The target is the PTS EIIB type-4 domain-containing protein from Holdemania.

Target sequence: MIKLLRVDDRLIHGAVAFSWTKQLSISLIILANDKIAKDDFQIMTLDIAKPRGTKLICANVVDSIEEIKKHLTDSVNVMIVTNNILDAANILEEVPEIKSLNLGGLRKKDDTVENLIGAIAVSRADIDICNGLVNKGYEVELRLIPDGKKTYFKDYKL

Starting binder sequence: MISKDDVKLLIEIVEYDLGTARKLYEARESSPKENKEAFDRRIKKYIEDSGDFLEDMKKILEEQ

Modelled complex:
């Protein structure tokens, strides 16, 4: 079952690895990223960082969507991670069974126009994508860890 | 307001991060010489990213 789709530019680290995988009983992490999928050295370091008892699949976005669809109705609990909002939105478009997007971490960049909840910096393009998702009925929520209170993107009125 | 459960979770996250840093360092020590600098860059980035996450967590807890 798909338990979480998370945007986190820190990818897999303590918060993702421990808090979310424990809370959601994750057994499979799918890291969807076109550049990382070609970087064997980075994949090895991510595999070292993954939570004990989980499997990590690093794949490009297209191949990740195919892998995600294998687990829509089975007992394998899946967390999907992207490092940007656009890739997450593309996954949502191709996998309509996923109804919620978690914004977990996005650091400030040159095109940042807003900082949300202190840890999530978004560009105008990011805002437009998230507004589009909200208008289509998706939940877009902001939490770094699962114990936090949900903050909804729509409530920022951007 | 910080609960006992919040403190326990932060301790577990920090313990996990330290364990991962140790694993990366051990992989670095057993790797070929030409890979050690690339490992050092990854270890440094992991430490910096984990530190940034802790700062984000502190800010969120202060806002609650």

All structures and effects described here come from computational predictions of the binding interface, not from measurements.

## Trial 1: Y16R/R42M

In the starting design, the first reference, binder Y16 lies against target G14, F18 and P51 and hydrogen-bonds to the backbone of A49 and K50. Binder R42 rests on target F41, Q42 and T45. With both swapped, predicted binding is weaker, and the binder cannot be placed reliably. Losing the well-connected aromatic ring is a plausible cause, but either swap could be responsible.

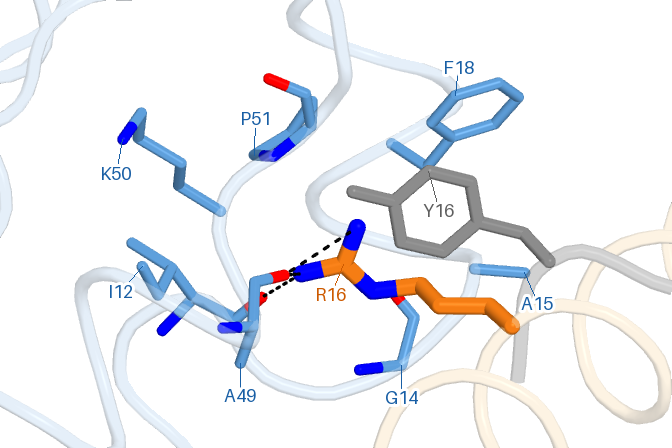
Y16R beside target I12, G14, A15, F18, A49, K50 and P51, with the old side chain gray, the new one orange and target residues blue. The close-ups each come from a single predicted structure, whose polar contacts are dashed; the discussion ignores those that don't recur across predictions.

## Trial 2: F39Y/M57V/K59V

On the binder's second helix, F39 touches target F41 and M44, M57 touches target I145, and K59 has no stable partner. Predicted binding is essentially unchanged, and the reference stands. Y39 keeps both contacts, as suits a similar ring, while neither valine engages the target. The methionine's contact with I145 appears dispensable.

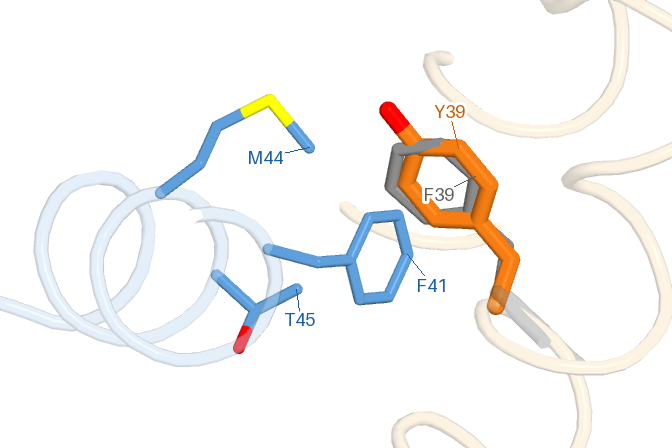
F39Y with target F41, M44 and T45.

## Trial 3: F39I/D56L/M57V

Binder F39 and M57 are swapped again, now with D56, which forms a salt bridge to target R10 and touches A119 and L144. The combination is predicted to be harmless but is not adopted. I39 retains target F41 and loses M44, L56 and V57 make no lasting contact, and the bridges from binder D49 and D52 to target R107 disappear. New contacts, including binder L9 on target S19, may compensate.

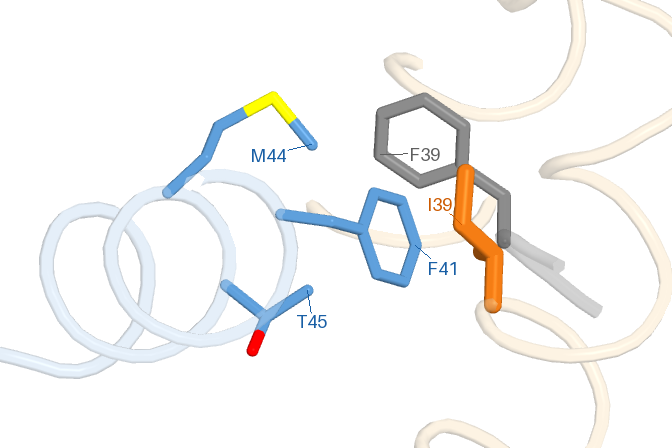
F39I with target F41, M44 and T45.

## Trial 4: I13V/D49S

Binder I13, on the first helix, sits against target A15, while D49 touches target R10 and pairs with R107. The swaps leave predicted binding about level, so the reference stays. V13 contacts target G14 and A15, and S49 only grazes R10 and H13. Valine preserves a branched nonpolar side chain, and a new bridge from binder D52 to target R10 may offset the lost charge pair.

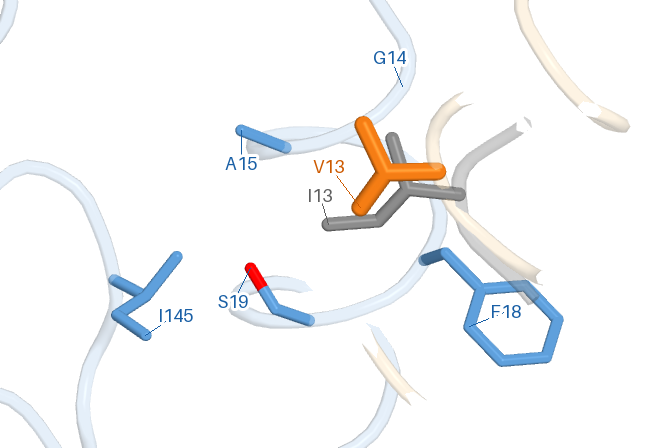
I13V with target G14, A15, F18, S19 and I145.

## Trial 5: F39G/Q64L

Binder F39 covers target F41 and M44, whereas the terminal Q64 has no regular contact. The pair is predicted to be harmful and is dropped. No dependable binding geometry emerges. Position 39 is the likelier cause: unlike tyrosine or isoleucine, glycine offers nothing to the nonpolar patch, and it tends to destabilize helices.

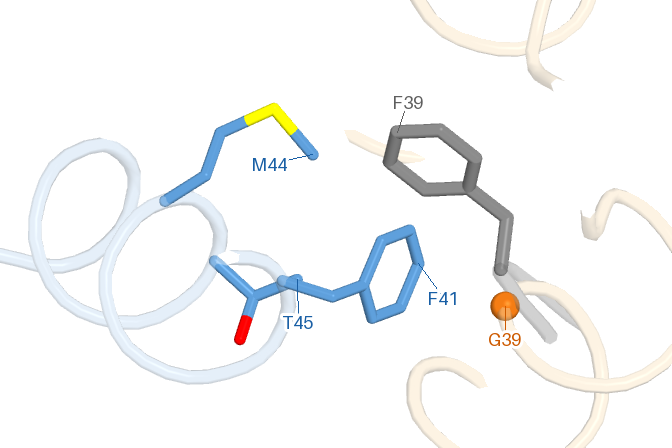
F39G, laid onto the earlier design's pose, with target F41, M44 and T45.

## Trial 6: F39R/R42Q

Both binder residues touch target F41, with F39 also reaching M44 and R42 reaching Q42 and T45. Weaker binding is predicted, and the reference is kept. The variant's placement is uncertain. A charge at 39 may suit the greasy surface poorly, and glutamine may cover less of it than R42 does, but the two effects cannot be separated.

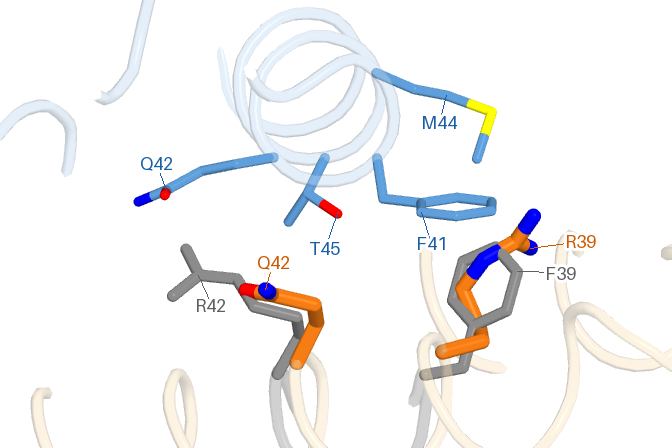
R42Q and F39R with target F41, Q42, M44 and T45.

## Trial 7: D17S

Binder D17, on the first helix, hydrogen-bonds to the backbone of target G14. With serine here, predicted binding is stronger, and D17S enters the reference. S17 has no persistent contact, and binder Y16 loses its hydrogen bond to target K50, so the contacts do not explain the gain. One possibility is that stripping water from the aspartate costs more than its bond returns.

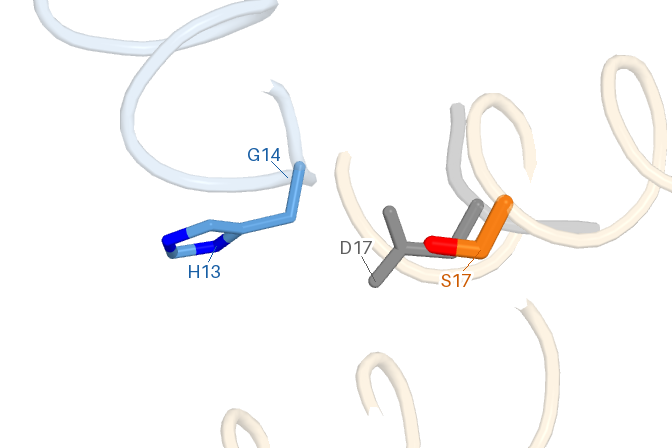
D17S with target H13 and G14.

## Trial 8: L24N

Binder L24 nestles against target T45 and I48. Predicted binding falls sharply with this single swap, which is discarded. The complex no longer has a well-defined arrangement. Asparagine is near leucine in size but polar and less suited to a helix, suggesting that this site needs nonpolar packing, firm helical support, or both.

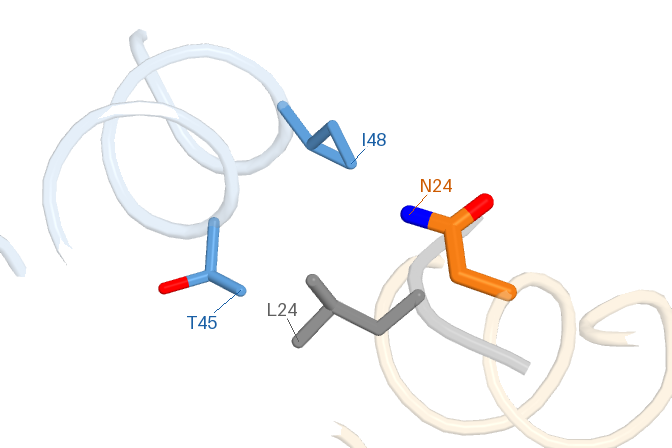
L24N, laid onto the earlier design's pose, with target T45 and I48.

## Trial 9: Y46Q/D52V/D56F

Binder Y46 brushes target I12, D52 pairs with target R107, and D56 pairs with R10 while touching A119. The set is predicted to be very harmful, and the reference holds. No reliable pose is found. Replacing both acids with nonpolar groups may leave the target's arginines poorly matched. However, trial 3 tolerated leucine at 56, so phenylalanine's bulk or the loss of Y46 could also matter.

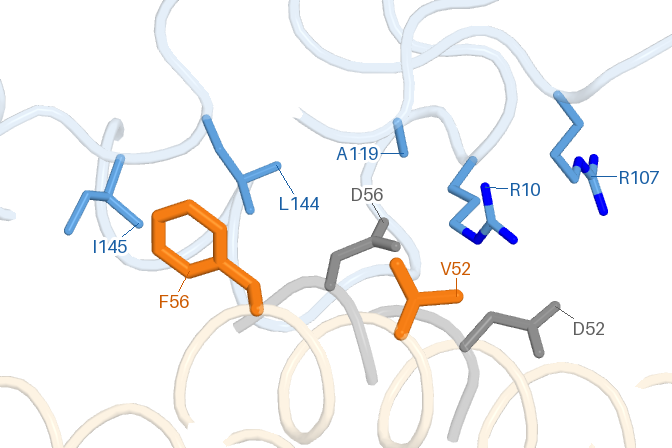
D56F and D52V with target R10, R107, A119, L144 and I145.

## Trial 10: I13H/K45E/F53I

In the reference, binder I13 touches target G14, K45 lies near the like-charged target R107, and F53 contacts target H13, A15 and L144. Predicted binding weakens, and none of the swaps is kept. The new histidine meets target A15 and F18 and hydrogen-bonds to S19, but E45 and I53 find no steady partner. Binder R42 also leaves target F41, Q42 and T45. The lost packing may outweigh the new bond and any relief of repulsion.

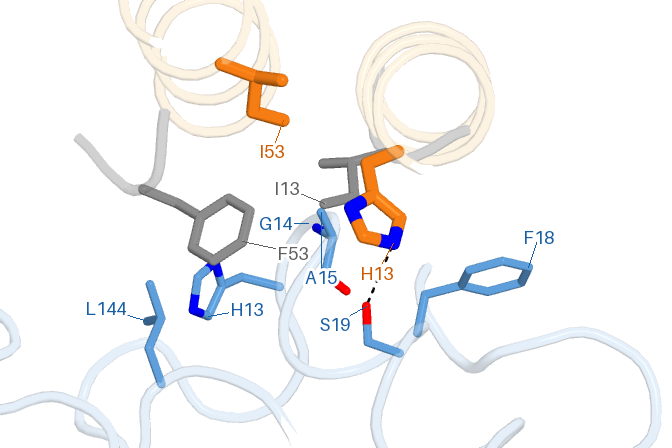
I13H and F53I with target H13, G14, A15, F18, S19 and L144.

## Trial 11: I13G

Binder I13, which rests on target G14, now changes alone. Predicted binding is much weaker, so isoleucine stays. The binder has no trustworthy position on the target. Since valine was tolerated in trial 4, the site probably needs some side chain to fill the space, and glycine may also loosen the first helix.

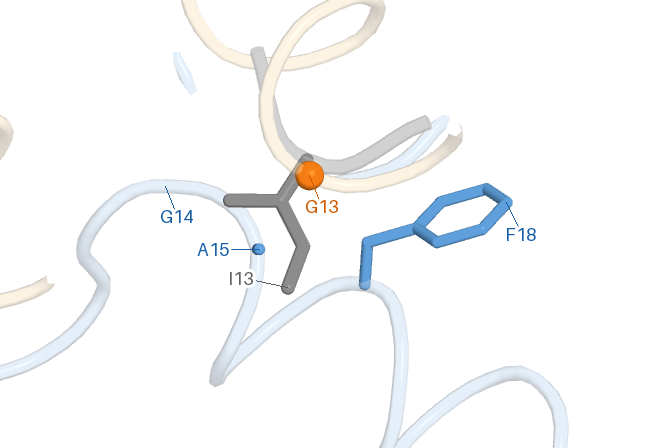
I13G with target G14, A15 and F18.

## Trial 12: S17D/D56E

Binder S17, which has no stable contact, returns to aspartate. Binder D56, paired with target R10 and touching A119, gains a methylene. Together they are predicted to be helpful and form the new reference. The hydrogen bonds from binder D17 to target G14 and from Y16 to K50 return. E56 keeps A119 without the salt bridge, while binder D49 gains a backbone hydrogen bond to target R10.

This design differs from the start only by D56E, which points to glutamate as the useful change, perhaps through its longer reach or greater helix preference.

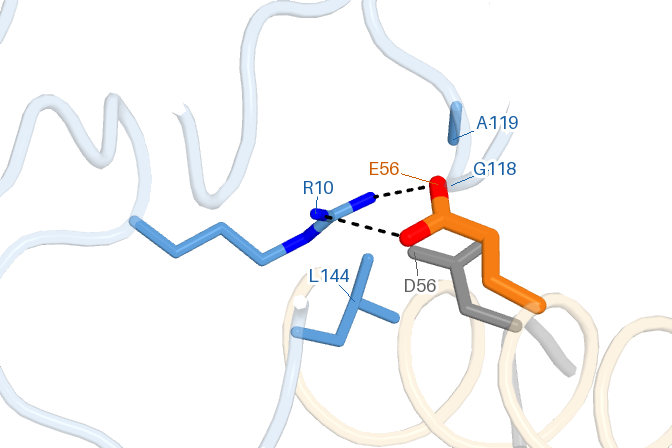
D56E with target R10, G118, A119 and L144.

## Trial 13: A38K

Binder A38, early in the second helix, touches target F41. The swap is predicted to be harmless, with no clear gain, and the reference is unchanged. K38 still touches F41, probably laying its hydrocarbon stem against the ring while its charge stays in water.

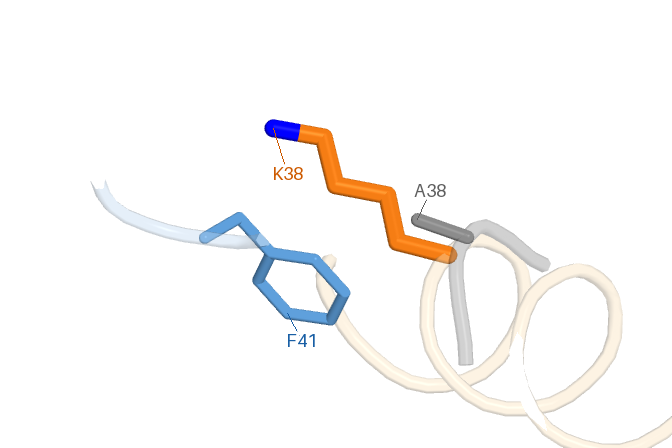
A38K with target F41.

## Trial 14: F53E

Binder F53 contacts target R10, H13, A15 and L144. Predicted binding hardly moves, and phenylalanine is retained. E53 still touches target H13 and A15 and adds a hydrogen bond to H13, while binder D49 loses its backbone bond to target R10. A polar interaction seems able to replace some aromatic packing here, an option that isoleucine lacked in trial 10.

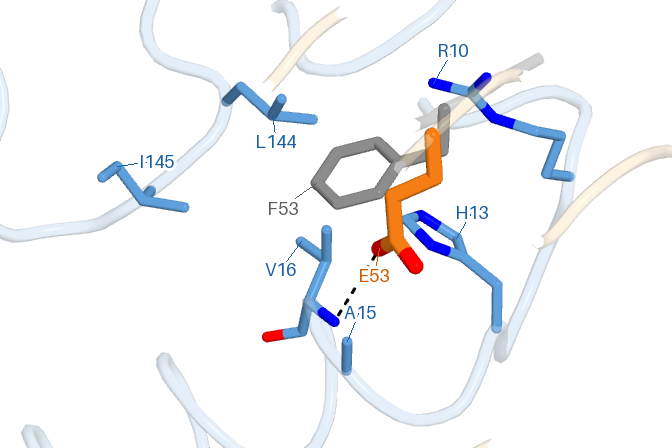
F53E with target R10, H13, A15, V16, L144 and I145.

## Trial 15: D52E/M57V

Binder D52 now only skims target R10 and R107, and M57 touches target I145. The effect on predicted binding is neutral, so the pair is not carried forward. E52 forms a salt bridge to target R10, and V57 falls out of contact. Binder L9 gains target S19 while R42 loses target F41, and such gains and losses may cancel.

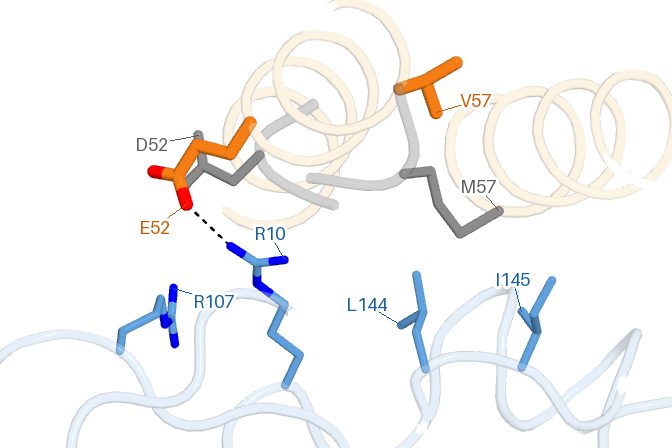
D52E and M57V with target R10, R107, L144 and I145.

## Trial 16: A38K/D52E

Binder A38 touches target F41, and D52 sits at the fringe of target R10 and R107. Binding is predicted to match the reference, which stays in place. K38 keeps F41, and E52 bridges both arginines. These added charge pairs may bring little because they compete with water.

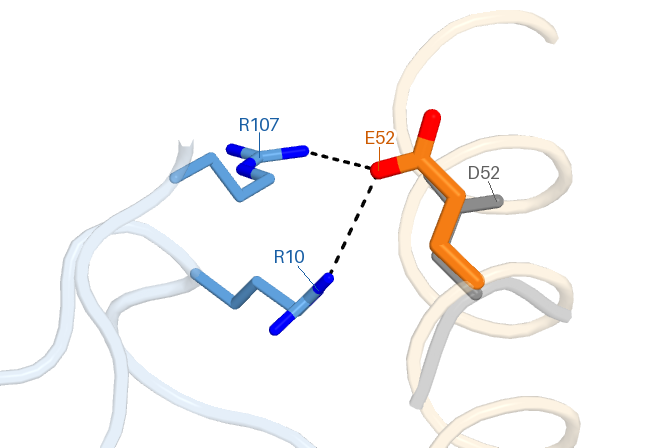
D52E with target R10 and R107.

## Trial 17: N35L/A38K/M57V

Binder N35 grazes target F41, A38 rests against it, and M57 touches target I145. Predicted binding is stronger, and all three swaps join the reference. L35 still only grazes F41, K38 stays on it, and V57 has no lasting contact. Binder D6 now reaches target I145, and L9 reaches S19.

A38K was neutral alone and M57V appeared in neutral combinations, making the nonpolar leucine near F41 a candidate for the gain. It is never tested alone, however, and the effect may need the combination.

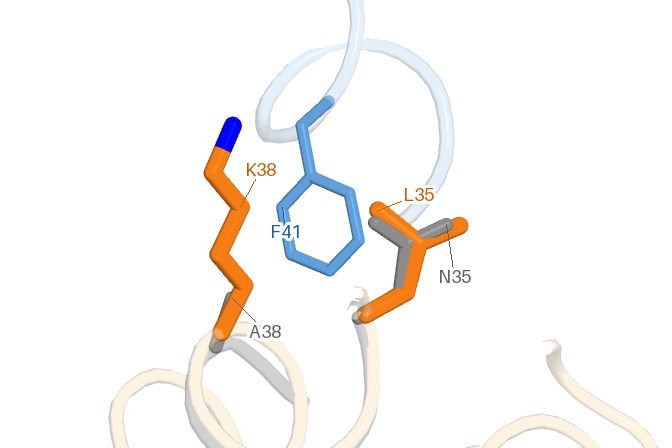
A38K and N35L with target F41.

## Trial 18: K38W

Binder K38 lies against target F41. Tryptophan in its place is predicted to be strongly harmful and is not kept. W38 still touches F41, and the only loss is binder D52's packing on target R107, so the contacts explain little. The rigid, bulky ring may fit poorly where small alanine and flexible lysine both fit.

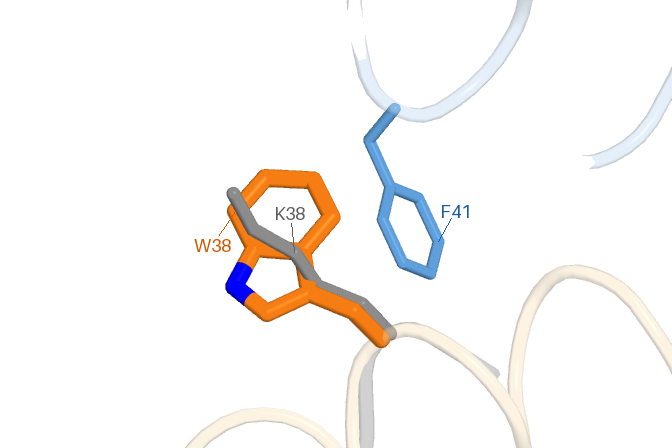
K38W with target F41.

## Trial 19: T20L/K23I

On the binder's first helix, T20 touches target A49 and K23 touches target I48. Predicted binding is far weaker, leaving the reference as it was. L20 contacts both I48 and A49, while I23 scarcely reaches I48. Binder D49 and D52 gain bridges to target R10, but I13 loses target S19, R42 loses Q42, and D52 no longer rests on R107. Extra bulk at 20 or shorter reach at 23 may shift how the helices sit.

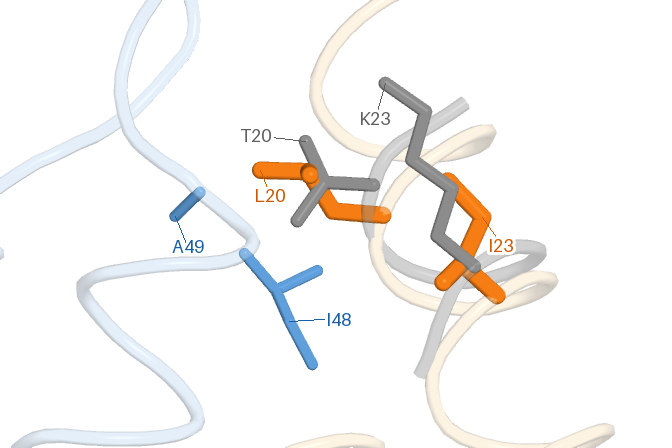
T20L and K23I with target I48 and A49.

## The final design and what the target favors

The best design is the reference from trial 17. It carries N35L/A38K/D56E/M57V, with a confidently modelled interface and far stronger predicted binding than the start.

Final binder sequence: MISKDDVKLLIEIVEYDLGTARKLYEARESSPKELKEKFDRRIKKYIEDSGDFLEEVKKILEEQ

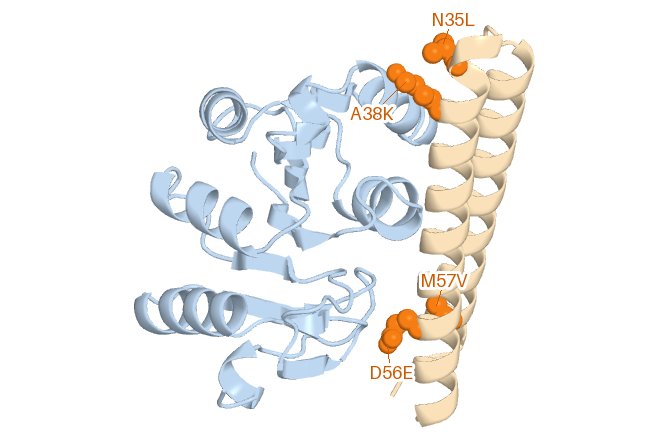
The whole final complex, with the target pale blue, the binder pale orange and side chains that differ from the start as orange spheres.

The predictions favor well-fitted packing along the binder's first helix: a branched nonpolar residue at 13 against target G14 and A15, and leucine at 24 against T45 and I48. Single swaps support both positions. Binder Y16, which joins packing on target F18 with backbone hydrogen bonds to A49 and K50, is also worth keeping, as are T20 and K23, although these were changed only in combinations.

Around target F41 and M44, the predictions favor an aromatic or branched nonpolar residue at binder 39, alanine or lysine at 38, and retention of R42. Leucine at 35 belongs to the best combination.

Facing target R10 and R107, the favored design keeps acids at binder 49 and 52, with glutamate at 56 against target A119. Individual salt bridges appear replaceable, and adding more does not reliably help. Binder 53 accepts phenylalanine or glutamate beside target H13, and 57 need not touch the target.

The predictions argue against glycine at binder 13, asparagine at 24 and tryptophan at 38. With less certainty about the responsible swap, they also disfavor glycine or arginine at 39, the T20L/K23I pair, and removing the acids at 52 and 56 together with Y46.